# Side-chain swaps in a minibinder against a streptococcal phenylalanine–tRNA ligase

The starting design was a 93-residue minibinder directed at a sequence from the beta subunit of Streptococcus phenylalanine–tRNA ligase.

Target sequence: MLLKSIYQLLKVNEPALIFEDITKYPSVSRDIALLLAESVSHHDIVSAIESSGVKRLTAIKLFDVYAGNNIAEGYKSMAYSLTFQNPNDNLTDEEVAKYMEKITKSLVEKVNAEIR

Starting binder: SREERRETYERFAKGLEKLEKKKELGLEDLISDSEVNEVFRIGSIPLLELFEEKGISFGAFKKIMNELEEIKKKDPIRGLQLMKEAIEFLESN

Co-folded model of the target and the binder:
Amino acid sequence: MLLKSIYQLLKVNEPALIFEDITKYPSVSRDIALLLAESVSHHDIVSAIESSGVKRLTAIKLFDVYAGNNIAEGYKSMAYSLTFQNPNDNLTDEEVAKYMEKITKSLVEKVNAEIR
Amino acid sequence: SREERRETYERFAKGLEKLEKKKELGLEDLISDSEVNEVFRIGSIPLLELFEEKGISFGAFKKIMNELEEIKKKDPIRGLQLMKEAIEFLESN
Repeated sequence: MLLKSIYQLLKVNEPALIFEDITKYPSVSRDIALLLAESVSHHDIVSAIESSGVKRLTAIKLFDVYAGNNIAEGYKSMAYSLTFQNPNDNLTDEEVAKYMEKITKSLVEKVNAEIR
Repeated sequence: SREERRETYERFAKGLEKLEKKKELGLEDLISDSEVNEVFRIGSIPLLELFEEKGISFGAFKKIMNELEEIKKKDPIRGLQLMKEAIEFLESN
């Protein structure tokens, strides 16, 4: 019983030794600010970003909401941090720029976002 | 997403706790406007997400945020405490 429990712990740690730490390349994050109709929800925006088909996108994080001065009535601004990672290599700035273009296009098409 | 909301809430709660400790120690003069505003911004994220989850309009969210902002201007820690209470109320209901 005790030896089997110890062995299970060692077995779980063994998969971590299969180059996960060695082959894990740095994440790259980019911020994007959106002007949106108030009716567009956070869920709608996440859905639009996910539907862009960018497979290397690993996180979508809302980090600011604004509807004060300089925003037309009926509109709001929402800012997102988008995180990308290639499990097999570093990401280049050119690759990330292409991902942002795809995501931007989906946001314009699906939720009529204005990119700020 | 629910895990991300909890992480953001915890950052907000820690920021508020830090400010409460400063006030408790008589160090209120060391609390900057930018520090208060950063904690307020962080808290607005889970609050918005909960409003959307409950089907509550953005207009109602704006009204609550304006009220919280006015309280924050007069008593920064109290404004943040009320924001925390609102988040916790919505999580429980």

Every structure and effect described here came from a computed assessment of the interface, not from measurement.

The binder's second helix lay against a target strand, with binder Arg41, Ile45 and Leu48 covering the stretch from target Leu62 to Val65. Farther along, binder Glu49 and Glu52 met His42 in a target helix. From the binder's third helix, Phe58 rested among target Glu38, Val65, Ala67 and Lys76, while binder Lys62 formed a salt bridge with that glutamate. Each round altered the incumbent, the best binder up to that point.

## Round 1: Ser44Lys

Binder Ser44, in the second helix, had no lasting contact with the target. Swapping it for lysine was predicted to improve binding greatly, and the variant became the incumbent. Lys44 formed a salt bridge with target Asp64, lay against target Val65 and hydrogen-bonded to its backbone. Its length and positive charge probably let it engage partners beyond serine's reach.

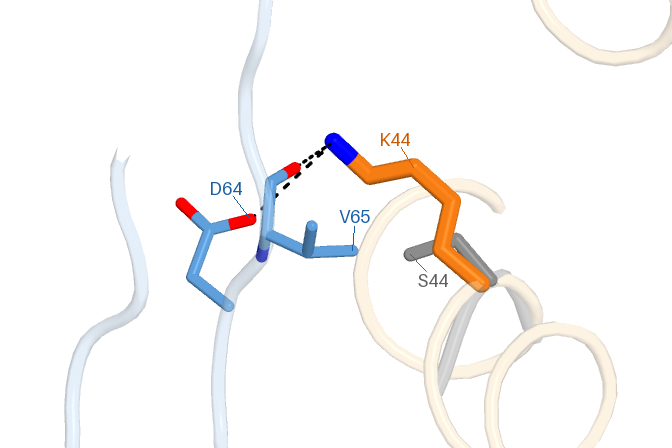
Ser44Lys beside target Asp64 and Val65, with the old side chain gray, the new one orange and target residues blue. Each close-up shows one of several predicted models, with close polar atoms joined by dashes; some don't hold up in repeat predictions, and the text doesn't count them.

## Round 2: Thr8Asn

Asparagine replaced binder Thr8, a first-helix residue with no steady partner on the target. The swap was predicted to be neutral and was not kept. Asn8 found no partner either, which likely explains the indifference.

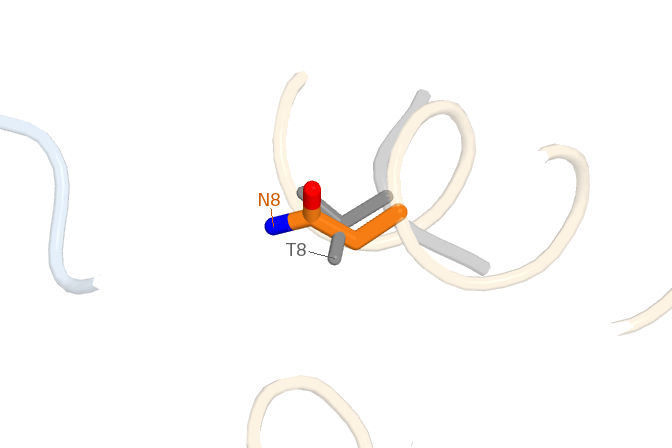
Thr8Asn, with no target residue near enough to draw.

## Round 3: Phe58Leu

Binder Phe58, whose ring touched target Glu38, Val65, Ala67 and Lys76, became leucine. This was predicted to be strongly deleterious, so the incumbent stood. The variant could not be placed reliably on the target. Leucine is also hydrophobic, but may lack the broad, flat surface needed to span this patch.

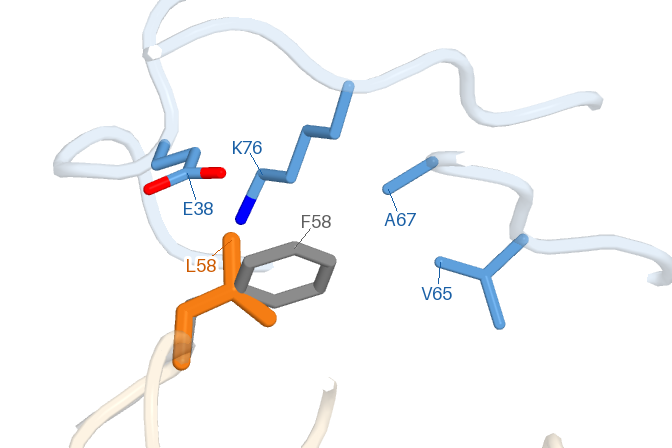
Phe58Leu overlaid on the earlier pose, among target Glu38, Val65, Ala67 and Lys76.

## Round 4: Glu52Leu and Phe58Tyr

Binder Glu52, which touched target Ser41 and His42 and hydrogen-bonded to the histidine's backbone, became leucine, while binder Phe58, beside target Val65 and Ala67, became tyrosine. Together they were predicted to impair binding severely and were discarded. No dependable arrangement emerged. Leucine's side chain cannot hydrogen-bond, and tyrosine adds a hydroxyl that needs room, so either swap could have been responsible.

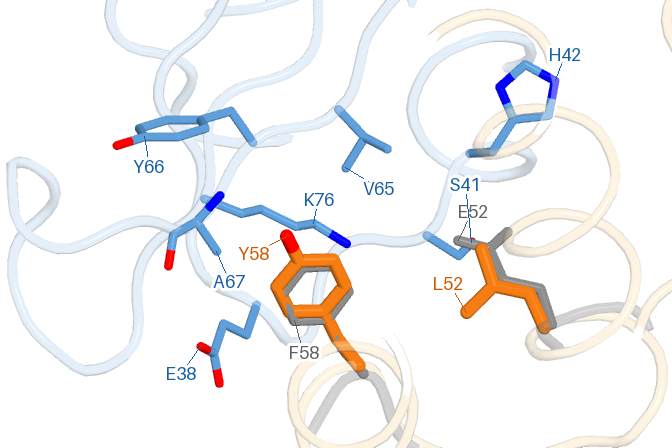
Glu52Leu and Phe58Tyr on the earlier pose, near target Glu38, Ser41, His42, Val65 and Ala67.

## Round 5: Ile45Lys

Lysine replaced binder Ile45, which lay against target Leu62, Phe63 and Asp64. Predicted binding was greatly impaired, and isoleucine stayed. The modelled complex was too uncertain to show new contacts. Plausibly, a flexible, charged side chain could not reproduce isoleucine's compact nonpolar fit, even with an aspartate nearby.

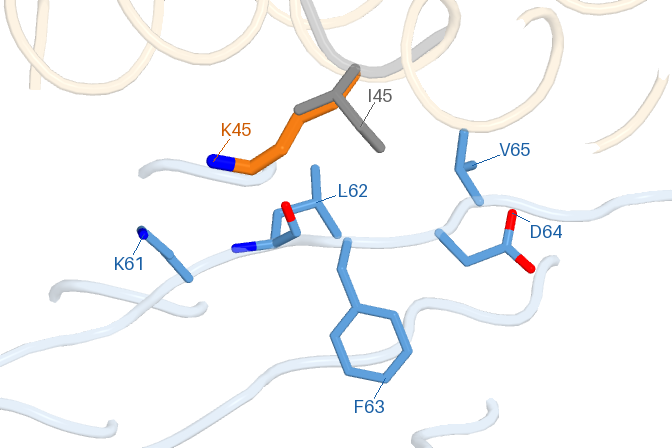
Ile45Lys on the earlier pose, along target Lys61 to Val65.

## Round 6: Leu48Met

Binder Leu48, in contact with target Val65, became methionine. The prediction was strongly deleterious, and the swap was dropped. Met48 still touched target Val65, but binder Lys44 stopped packing against that residue. Binder Arg11 also came close to the like-charged target Lys61, and binder Glu52 gained a hydrogen bond to the backbone of target His43. The altered shape may have disturbed neighboring interactions by more than the new bond could repay.

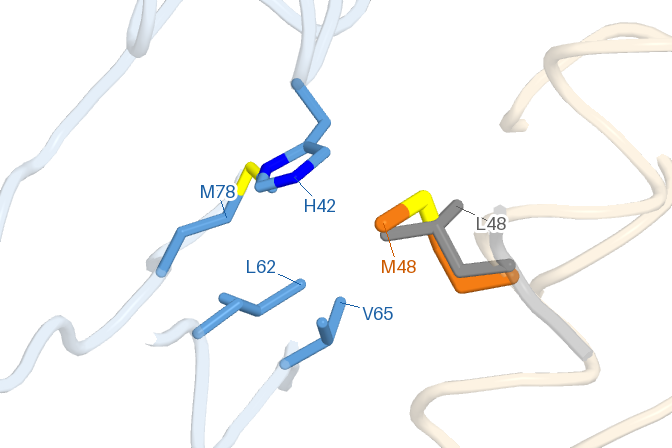
Leu48Met with target His42, Leu62, Val65 and Met78.

## Round 7: Ile45Tyr and Glu49Lys

Tyrosine replaced binder Ile45 against the target strand, and lysine replaced binder Glu49 against target His42. The pair was predicted to impair binding sharply, leaving the incumbent in place. The binder's position became uncertain. A bulky ring may have crowded the strand, although its effect could not be separated from the charge reversal.

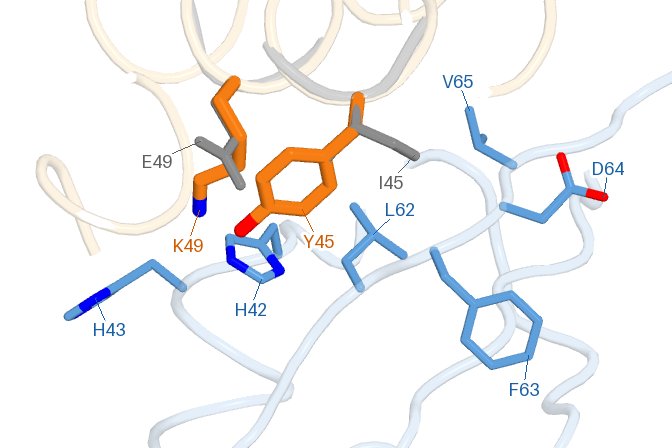
Ile45Tyr and Glu49Lys on the earlier pose, facing target His42, His43 and Leu62 to Val65.

## Round 8: Glu52Ser

Binder Glu52, the partner of target Ser41 and His42, was shortened to serine. Predicted to be highly deleterious, the swap was rejected. No trustworthy pose remained. Serine was probably too short to preserve the hydrogen bond to the target backbone, which leucine in round 4 could not have made either.

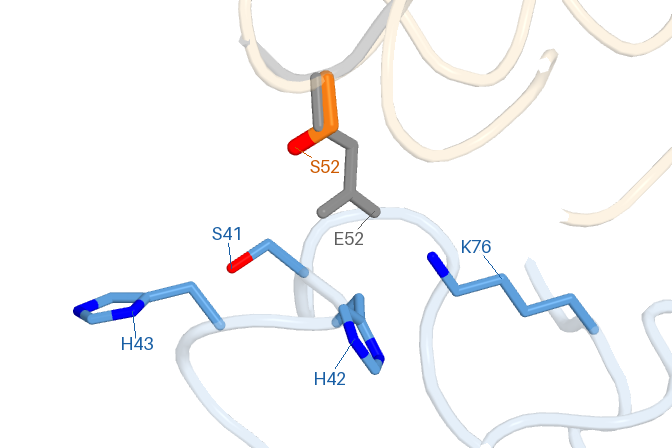
Glu52Ser on the earlier pose, with target Ser41, His42, His43 and Lys76.

## Round 9: Lys44Arg

Arginine replaced binder Lys44, which engaged target Asp64 and Val65. A large impairment of binding was predicted, so lysine was retained. Arg44 kept the salt bridge and backbone hydrogen bond, but the packing against target Val65 disappeared and the binder shifted. Charge alone was apparently insufficient, and the broader guanidinium group may have required a less favorable seating.

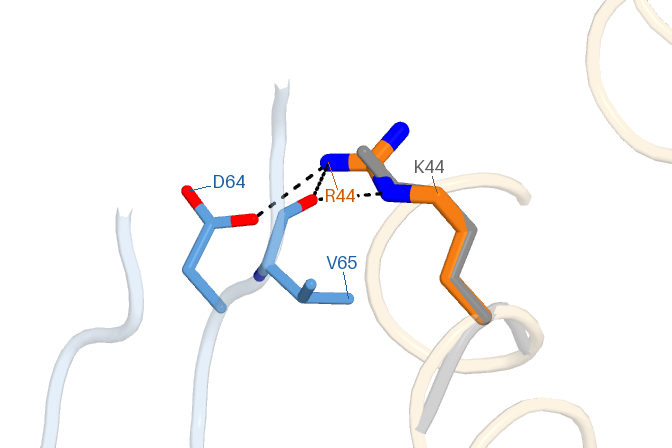
Lys44Arg beside target Asp64 and Val65, with the old binder overlaid on the new pose.

## Round 10: Arg11Ile and Lys18Val

Binder Arg11 and Lys18, first-helix residues without persistent target contacts, became isoleucine and valine. The pair was predicted to be beneficial, and both swaps entered the incumbent. Neither new residue steadily touched the target, so contacts did not explain the gain. An indirect effect on helix packing or overall charge was possible, but neither swap could be credited alone.

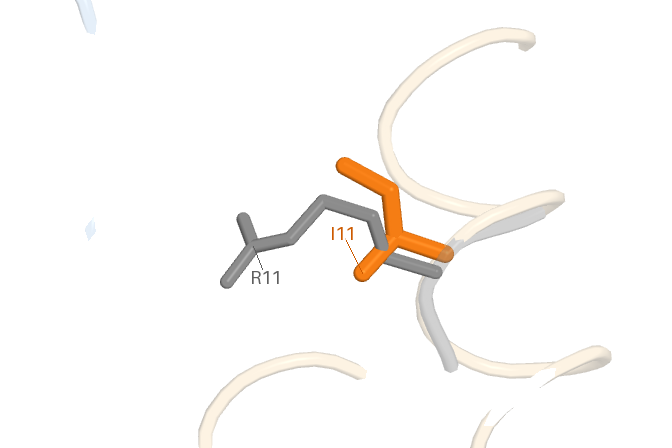
Arg11Ile, with no target residue within drawing distance.

## Round 11: Ile45Tyr and Glu49Lys

In the updated incumbent, binder Ile45, on the target strand, became tyrosine, and binder Glu49, on target His42, became lysine. As in round 7, the pair was predicted to be strongly deleterious and was not adopted. Again the binder had no reliable placement, suggesting that the first-helix changes had not relaxed the demands on this face.

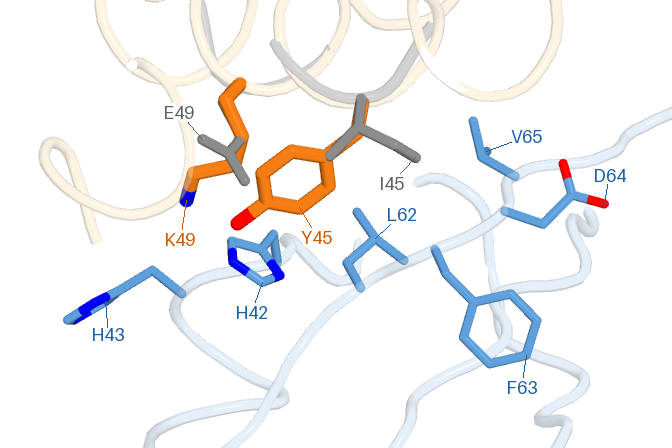
Ile45Tyr and Glu49Lys overlaid on the earlier pose, near target His42, His43 and Leu62 to Val65.

## Round 12: Ile45Ser and Glu49Asn

Binder Ile45, spanning target Leu62 to Asp64, became serine, while binder Glu49, beside target His42, became asparagine. These swaps were predicted to impair binding greatly, and neither was kept. Ser45 touched only target Leu62, hydrogen-bonding to its backbone, and Asn49 merely grazed target His42. The smaller polar residues probably surrendered more packing than the hydrogen bond was worth.

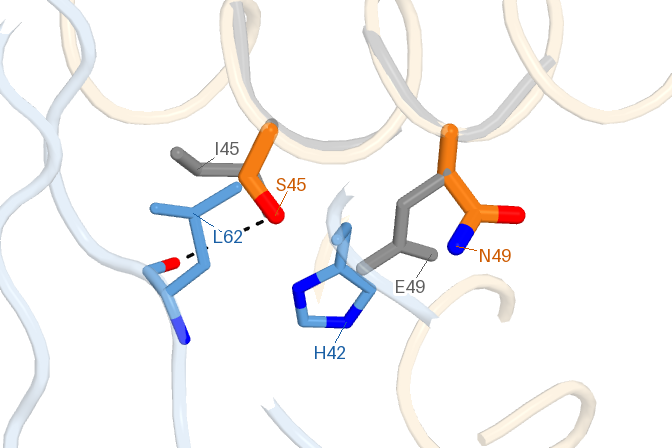
Ile45Ser and Glu49Asn with target His42 and Leu62, the old binder overlaid on the new pose.

## Round 13: Arg41Phe and Phe58Tyr

Binder Arg41, which touched target Asp64 and hydrogen-bonded to the backbone of target Phe63, became phenylalanine. Binder Phe58, against target Val65 and its neighbors, became tyrosine. The predicted effect was severely deleterious, and the incumbent remained. No convincing complex was obtained. Losing arginine's hydrogen bond may have mattered, but Phe58Tyr was shared with round 4, and neither round isolated it.

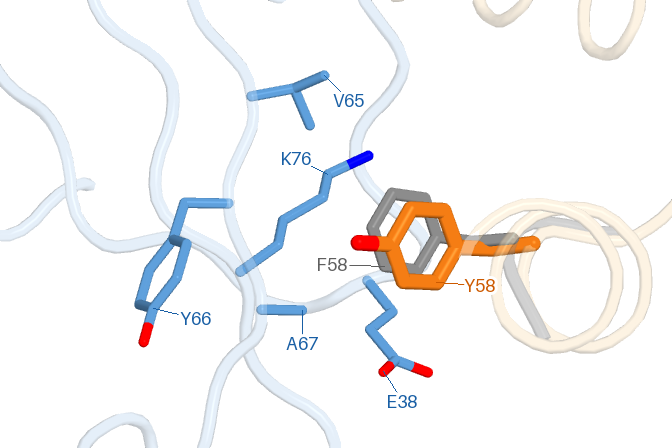
Phe58Tyr on the earlier pose, among target Glu38, Val65, Tyr66, Ala67 and Lys76.

## Round 14: Leu48Phe

Phenylalanine replaced binder Leu48, which rested on target Val65. The swap was predicted to impair binding, though less than methionine had, and was set aside. Phe48 reached target Leu62 and Met78 as well as Val65, but binder Glu49 and Glu52 both lost their packing against target His42. As with methionine, a different shape here seemed to cost contacts elsewhere.

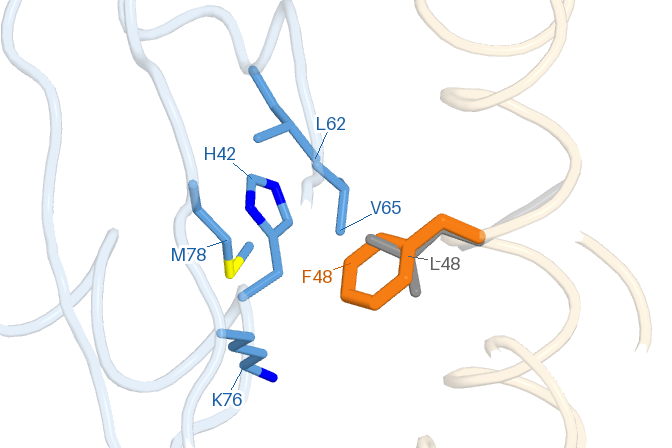
Leu48Phe near target His42, Leu62, Val65 and Met78, with the old binder overlaid on the new pose.

## Round 15: Lys44Tyr and Ile45Met

Binder Lys44, paired with target Asp64, became tyrosine, and binder Ile45, on the same target strand, became methionine. This combination was predicted to be highly deleterious and went no further. Its placement was too doubtful to interpret. Tyrosine cannot keep the salt bridge, and methionine lacks isoleucine's branched shape, so both may have contributed.

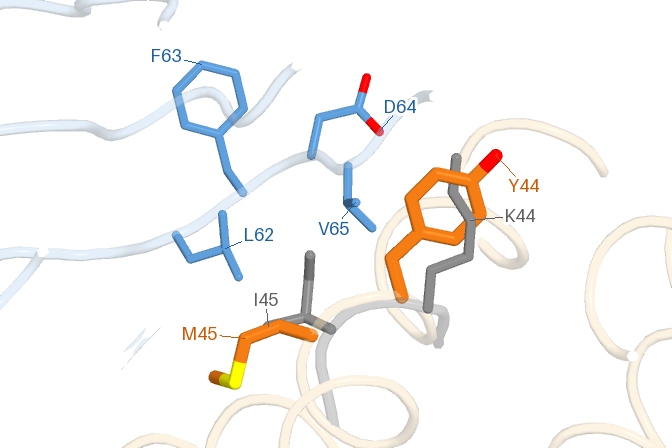
Lys44Tyr and Ile45Met on the earlier pose, along target Leu62 to Val65.

## Round 16: Glu49Leu

Binder Glu49, which leaned on target His42, became leucine. Binding was predicted to improve, and the variant became the incumbent. Leu49 touched the same histidine. Because glutamate had supplied packing without a steady salt bridge or hydrogen bond, leucine may have done that job with a smaller penalty for shedding water.

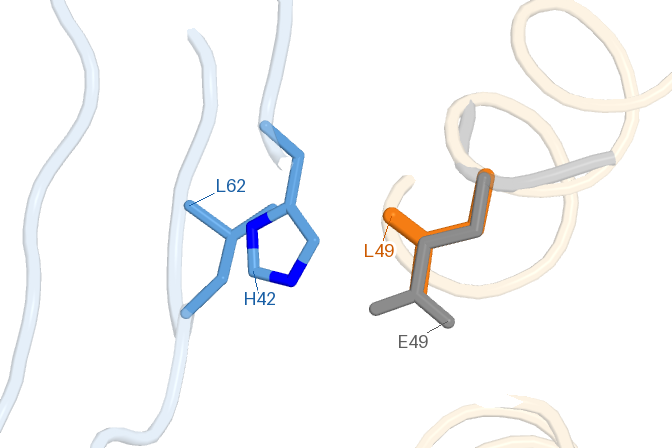
Glu49Leu beside target His42 and Leu62.

## The resulting design

The best design carried Arg11Ile, Lys18Val, Ser44Lys and Glu49Leu, and was predicted to bind far better than the start. Its confidently modelled interface also showed binder Phe61 against target Val65, and binder Lys62 in salt bridges with both target Glu38 and Glu73.

Final binder: SREERRETYEIFAKGLEVLEKKKELGLEDLISDSEVNEVFRIGKIPLLLLFEEKGISFGAFKKIMNELEEIKKKDPIRGLQLMKEAIEFLESN

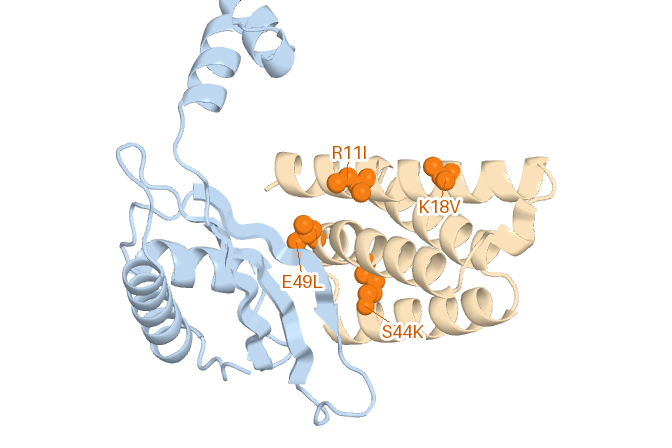
The final complex, with the target pale blue, the binder pale orange and side chains that differ from the start as orange spheres.

## What this target wants from a binder

The predictions favored a helix fitted closely to the target strand from Leu62 to Val65. On the binder, that meant lysine at 44 to pair with target Asp64 while packing on target Val65, and branched nonpolar residues at Ile45 and Leu48. Around target His42, they favored leucine at binder position 49 and a long hydrogen-bond acceptor, glutamate, at 52. Binder Phe58 supplied a flat ring for the patch around target Val65 and Ala67. Binder Arg41 and Lys62 added polar contacts, though neither was tested alone, and the nonpolar pair at 11 and 18 helped for unresolved reasons.

The predictions argued against lysine at binder position 45, a short side chain at 52, and assuming that similar residues are interchangeable. Lys44Arg, Leu48Met and Phe58Leu each preserved charge or hydrophobicity, yet each was predicted to impair binding greatly.